# Mutational analysis of a nanobody designed against a TlpA family reductase

The target is a TlpA family protein disulfide reductase from *Carboxylicivirga*, and the sequence used may represent a single domain.

Target sequence: MLAQEVENITISQLKERVAAGADTLYVINFWATWCHPCVEELPIFESDEVQQLGSNLKVLLVSLDFKSQKEKQLLPFLSKRQIKPEVVLLDERNPNEWIDKIDATWSGAIPATVVYHQKKKAFHEGEMDVPSLLELISNVQ

Starting nanobody (VHH, 115 residues): EVQLVESGGGLVQAGESLRLSCAASGSISKIVYMGWYRQPPGKQREGVAAIYSNGIINYAESVKGRFAISKANAKNTVYLQMNSLRPEDTAVYYCKVVSKKGEYWGQGTQVTVSS

Folding the sequences together gives this model.
């Protein structure tokens, strides 16, 4: 079984990807393997109702696990849980410098989810379920 | 609590139409999604059509142009108009409703399309 490849990504690179994606509905979730509520909510991003939003949907799971733990913790976790959405590892050194670039109201606590569509943005800090995720998405459509 | 009542299934010949309905009853919280799924014989359940609270509608590629989803807002009812039916549309069809308080499935209704 081939291990999932996980790209390291900066916030600037993340924002460039969103900007390049014109009509794409981005659902971006900040999480870590050590964050119990993050892990419990992960299935909502693969829910049928969310996936039925169409081919222009992109779910991106942004891990805050340490880079040094990618091979021994993150990659085995993704394989054991059969995580299907794309996962990237955040490559930022100082949280105080990048958290506000996502949303000025964000305390930095995870889980947190931001959605982007056609220059609209909506942000939520904390656990979600499928109904609340669908409502967050509706704010950018 | 929400209960789903499905109706409209049956046996038809290829080229014919059926209209499925699914009424959500009980004390209703805000509904954010209503949709139809189907499970063909020996296959996994697959999404067919969805309507979201903001009015967005999506269809599976195999049914676009033939099926139409709609809702009656006052009755918390979702419909699936199925035109130009084909043998490959044979399946048990399920209604699903997602509300702020939970996810609910109907019991399923059989649609059989003979050639």

Numbering is sequential along each chain and follows no antibody scheme. The target site is mostly helical. One stretch presents D48, E49, V50, Q52 and L53, another presents V130, P131, L134, E135 and S138, and a loop adds Q141.

All structures and outcomes here are computed predictions, not assay results. Each step is compared with the parent sequence, meaning the best design so far, and all mutations are in the nanobody.

## Step 1: S99M

S99 in CDR3, which only grazes target P131, becomes methionine. Predicted binding is weaker, and serine stays. The variant cannot be placed reliably, and so faint an original contact does not explain the loss.

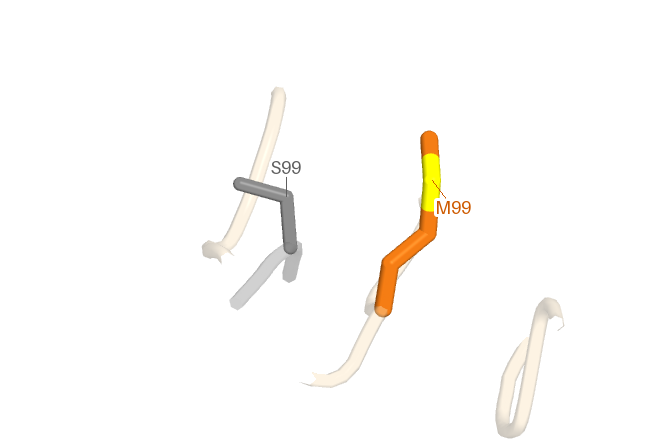
Close-up of S99M, with the old side chain gray and the new one orange; target residues, blue in close-ups, are too distant to appear here. Dashes in these pictures mark polar contacts in a single prediction; the text goes by what most predictions agree on, which may be fewer bonds.

## Step 2: K100A

Alanine replaces the neighboring K100, also in marginal contact with target P131. Computed binding goes down, so lysine is kept. No dependable pose emerges, but losing a positive charge may be unfavorable beside this acidic site.

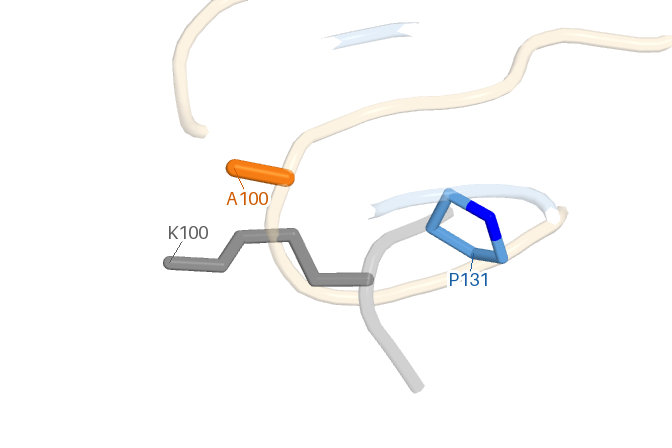
K100A beside target P131.

## Step 3: Y52D + V98L

Aspartate replaces Y52 in CDR2, which hydrogen-bonds to the backbone of target E49 and L53 and rests against L53 and L134. Leucine replaces V98 in CDR3, which contacts target E49 and P131. The pair is predicted to destabilize the complex greatly and is discarded. The resulting geometry is uncertain. Added negative charge and crowding are both plausible causes, but their effects cannot be separated.

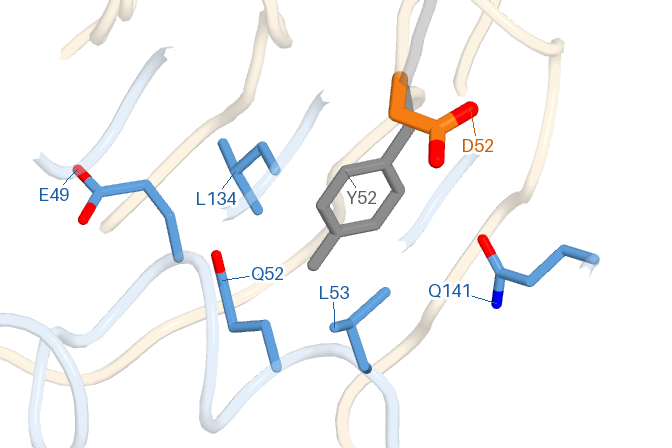
Y52D overlaid on the parent pose, with target E49, Q52, L53, L134 and Q141.

## Step 4: N58G

N58 in CDR2, which hydrogen-bonds to the backbone of target Q52 and lies against L53, becomes glycine. The variant has weaker predicted binding and is set aside. Although its pose is unresolved, glycine presumably forfeits those contacts and may loosen the backbone.

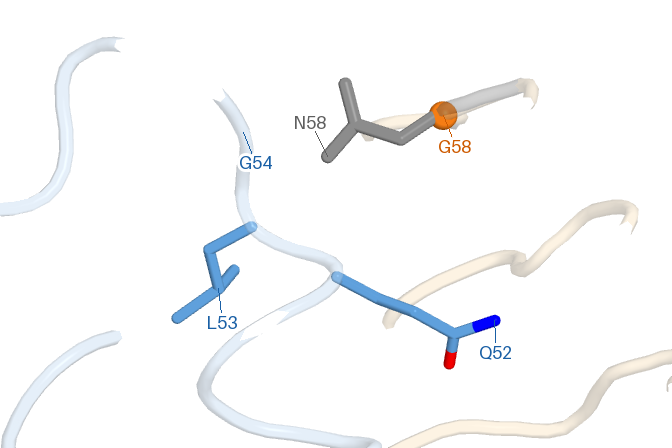
N58G overlaid on the parent pose, near target Q52, L53 and G54.

## Step 5: K96S

Serine replaces K96 in CDR3, which lies against target E49 and forms a salt bridge with it. Computed binding falls sharply, and lysine remains. There is no reliable model, but the likely cost is the lost charge pair, which may also offset repulsion between nanobody E103 and target E49.

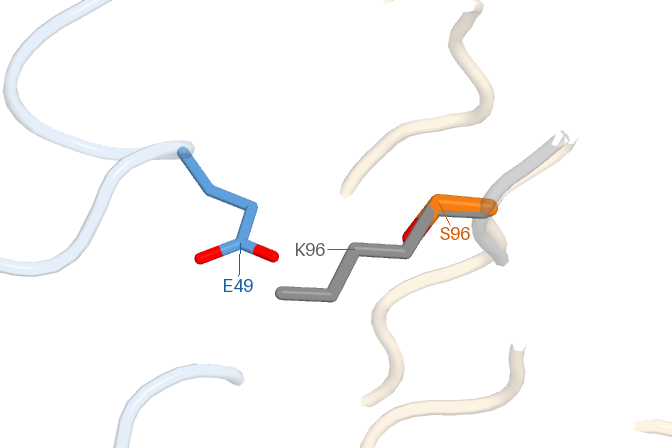
K96S overlaid on the parent pose, opposite target E49.

## Step 6: I56L

I56 in CDR2, which just reaches target Q141, becomes leucine. Predicted binding is essentially unchanged, and the starting design remains the parent sequence. Leucine brushes target L53 and Q141, suggesting that neither isomer contributes much.

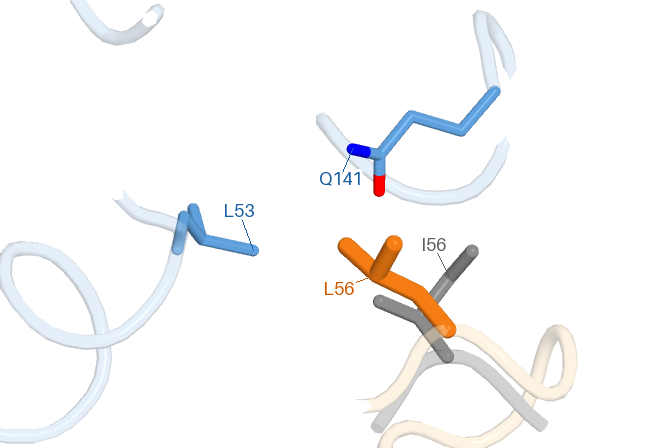
I56L with target L53 and Q141.

## Step 7: V32F

Phenylalanine replaces V32 in CDR1, which sits against target P131, L134 and E135. The mutation is predicted to stabilize the complex and enters the parent sequence.

The ring lies on target L134 and E135, and contacts shift elsewhere. Nanobody Y52, V98 and E103 gain packing against target Q52, L134 and V130, respectively. Nanobody Y37 loses its hydrogen bond to target Q52, while nanobody Y52 and N54 lose packing against target L134 and S138. The gain may reflect the larger nonpolar surface, this resettling, or both.

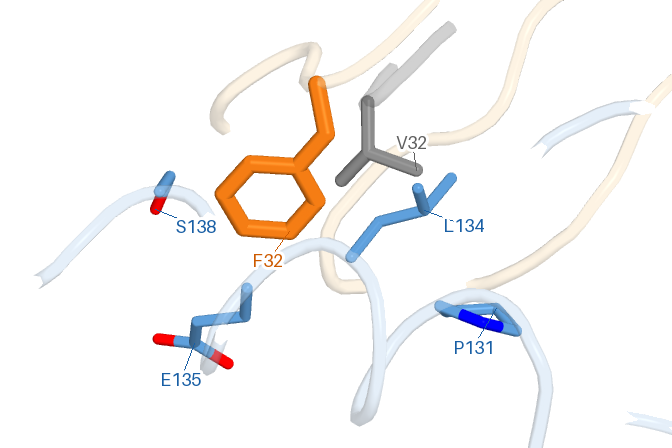
V32F with target P131, L134, E135 and S138.

## Step 8: Y52L + S53A

Leucine replaces Y52, which bonds to the target backbone and now rests on target Q52 and L53. Alanine replaces its CDR2 neighbor S53, which skims target S138. Predicted binding is much weaker, so neither is kept. No trustworthy pose results. Leucine's inability to form tyrosine's hydrogen bonds is a likely cause, though S53A may contribute.

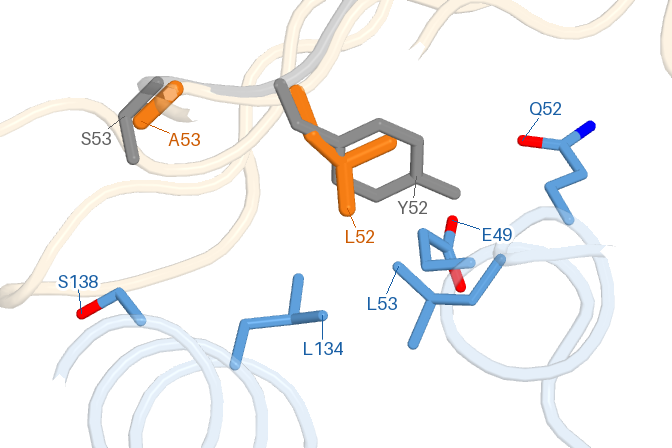
Y52L + S53A with target E49, Q52, L53, L134 and S138.

## Step 9: V98A

V98, now nestled against target P131 and L134, is shortened to alanine. Computed binding drops steeply, and valine stays. The pose is uncertain, but a methyl group is probably too small to cover this hydrophobic patch.

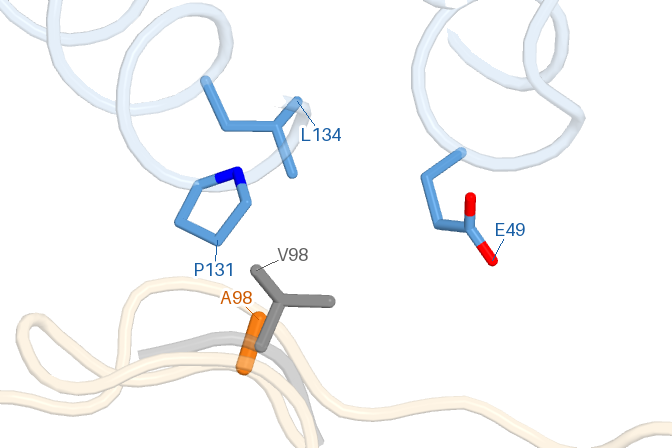
V98A overlaid on the parent pose, with target E49, P131 and L134.

## Step 10: Y33N

Y33 in CDR1, which lies against target E49 and Q52 and hydrogen-bonds to the latter, becomes asparagine. A large destabilization is predicted, and the mutation is dropped. The new contacts cannot be assigned. Asparagine can form hydrogen bonds, but probably lacks the necessary reach and packing surface.

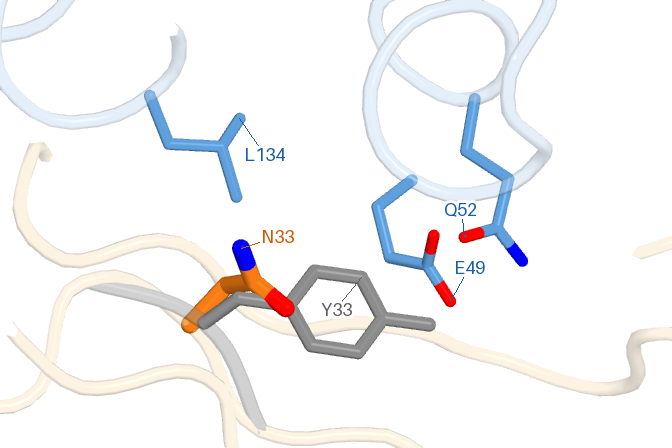
Y33N overlaid on the parent pose, with target E49, Q52 and L134.

## Step 11: G102T

Threonine replaces G102 in CDR3, which lightly contacts target P131. Predicted binding is far weaker, so glycine is retained. No reliable pose is found, and the original contact explains little. The loop may need glycine's small size or backbone freedom.

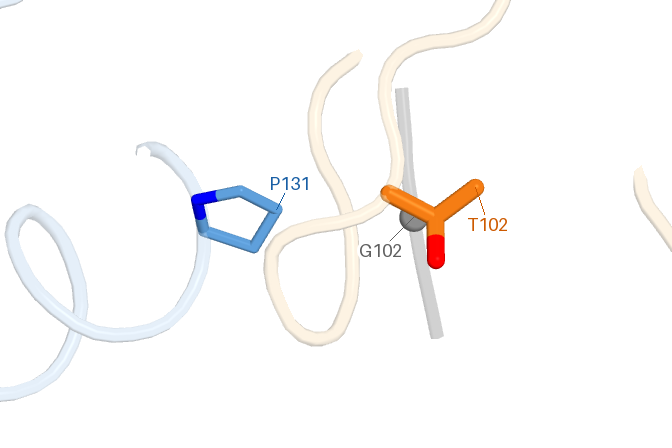
G102T overlaid on the parent pose, beside target P131.

## Step 12: V98R

Arginine takes the place of V98, the CDR3 contact with target P131 and L134. This is predicted to destabilize the complex severely, and the parent sequence stands. The geometry is unresolved, but a long, charged side chain seems ill suited to a nonpolar patch. Together with V98A, the result suggests a preference for a hydrophobic residue of about valine's size.

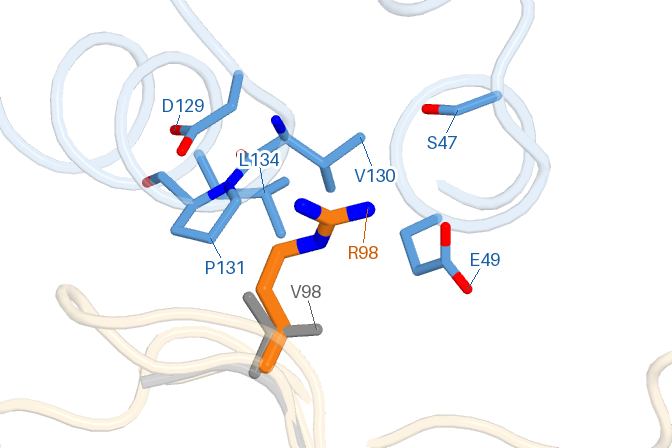
V98R overlaid on the parent pose, with target residues including E49, V130, P131 and L134.

## Step 13: A50Q

A50 in CDR2, which abuts target Q52, becomes glutamine. Computed binding goes down by a wide margin, and alanine stays. The variant has no dependable placement, although crowding of target Q52 is a reasonable explanation.

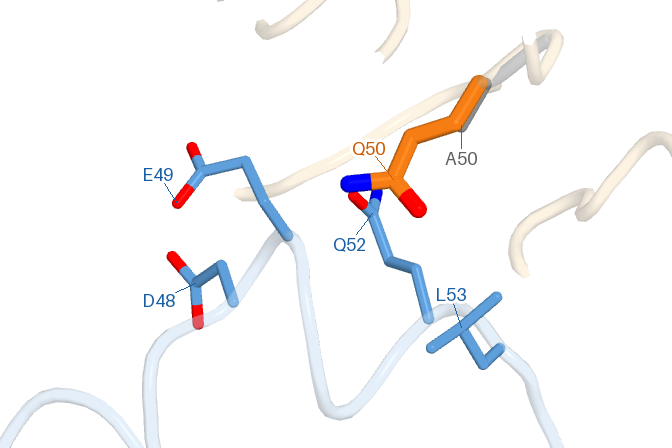
A50Q overlaid on the parent pose, with target D48, E49, Q52 and L53.

## Step 14: A50L

The same alanine, still against target Q52, becomes leucine. Predicted binding is again much weaker, and the mutation is rejected. This pose is also uncertain. Because polar and nonpolar replacements fare alike, size is the likelier constraint.

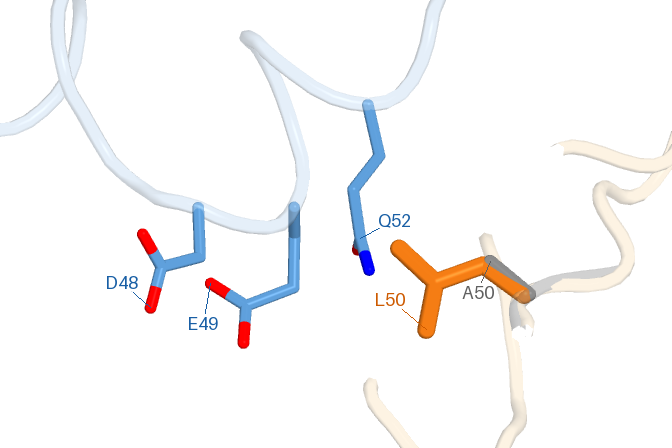
A50L overlaid on the parent pose, with target D48, E49 and Q52.

## Step 15: Y33W + Y52W

Tryptophan replaces both Y33 and Y52, which between them supply packing and hydrogen bonds to target E49, Q52 and L53. Computed binding declines sharply, so both tyrosines remain. No reliable structure is obtained. The bulkier rings lack hydroxyl groups and may disturb fit and bonding, but either mutation could be responsible.

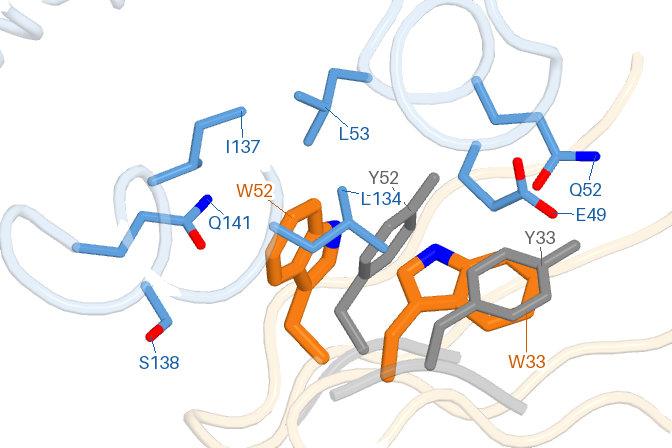
Y33W + Y52W with target residues including E49, Q52, L53 and L134.

## Step 16: I56K

I56, still only grazing target Q141, becomes lysine. Predicted binding is much stronger, and I56K joins V32F in the parent sequence.

Lysine lies along target L53 and hydrogen-bonds to its backbone, while nanobody N54 loses its hydrogen bond to target Q141. Since leucine here makes little difference in the earlier parent sequence, the benefit probably comes from a long side chain ending in a hydrogen-bond donor. Positive charge may also suit the acidic site, although no salt bridge appears.

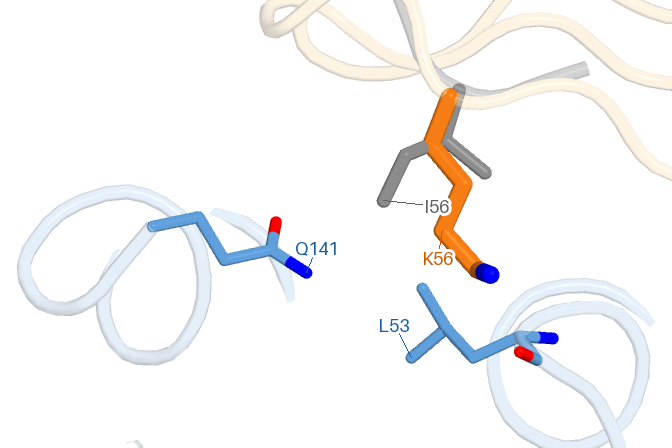
I56K with target L53 and Q141.

## Step 17: Y52H + N54Y

Histidine replaces Y52, which bonds to the backbone of target E49 and L53. Tyrosine replaces N54 in CDR2, which rests on target Q141. The pair is predicted to destabilize the complex and is not carried forward.

H52 keeps the bond to target E49 and the packing against Q52 and L53, but lacks the bond to L53. Y54 spreads over target L53, S138 and Q141. The missing bond may outweigh the added packing, though neither mutation is tested alone.

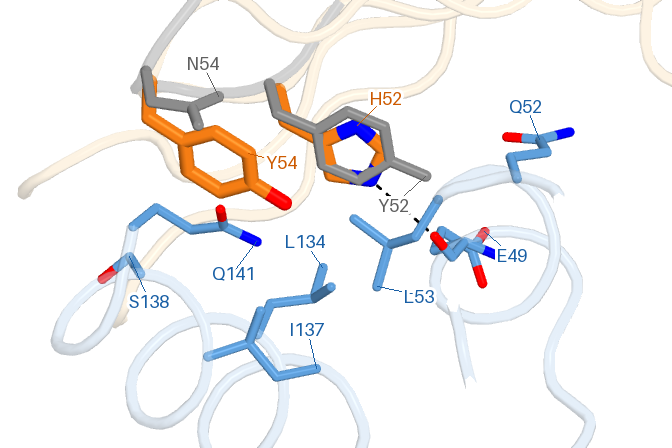
Y52H + N54Y with target residues including E49, Q52, L53, S138 and Q141.

## Step 18: S53I + N54S

S53, in slight contact with target S138, becomes isoleucine, and N54, against target Q141, becomes serine. Computed binding goes up, and both mutations are kept. I53 only skims target S138, and S54 scarcely reaches target Q141. These contacts do not explain the gain, which cannot be assigned to either mutation.

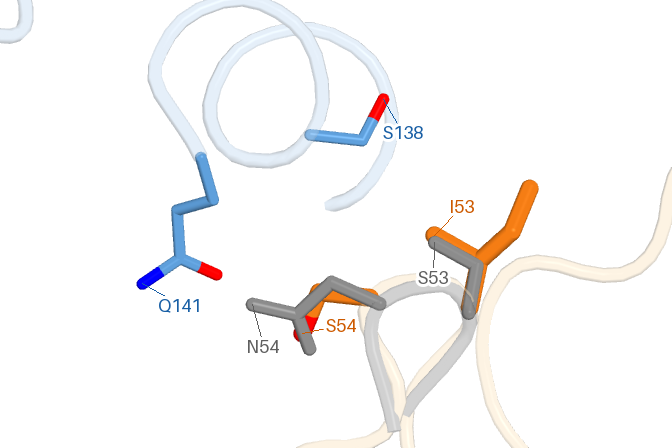
S53I + N54S with target S138 and Q141.

## V32F + S53I + N54S + I56K

The best design combines these mutations, and its predicted binding is much stronger than that of the starting nanobody.

Final sequence: EVQLVESGGGLVQAGESLRLSCAASGSISKIFYMGWYRQPPGKQREGVAAIYISGKINYAESVKGRFAISKANAKNTVYLQMNSLRPEDTAVYYCKVVSKKGEYWGQGTQVTVSS

Its interface is modelled with confidence. Framework residue Y37 rests on target D48 and hydrogen-bonds to E49. The salt bridge to target E135, made by nanobody K30 in the starting model, now comes from K100.

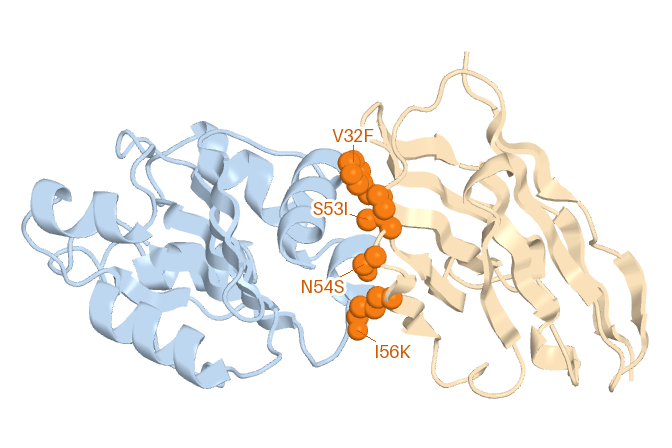
The final complex, with the target pale blue, the nanobody pale orange and the side chains that differ from the start as orange spheres.

## What the predictions favor

Around target E49, Q52 and L53, the predictions favor side chains that both pack and form hydrogen bonds. Nanobody Y33 engages target Q52, while nanobody Y52, K56 and N58 bond to the target backbone. Lysine at position 56 gives the largest computed gain.

The hydrophobic patch around target P131 and L134 is best served by an aromatic ring at nanobody position 32 and a compact valine at 98. Positive charge is favored at positions 96 and 100, opposite target E49 and E135, with the stronger evidence for K96. Nanobody I53 and S54 are favored as a pair, for reasons that remain unclear.

The predictions argue against enlarging nanobody A50 or G102, shrinking or charging V98, removing the side chain of N58 or the charge of K96 or K100, and placing methionine at 99. Every variant that replaces Y33 or Y52 also has weaker predicted binding, although Y52 is only ever changed alongside another residue.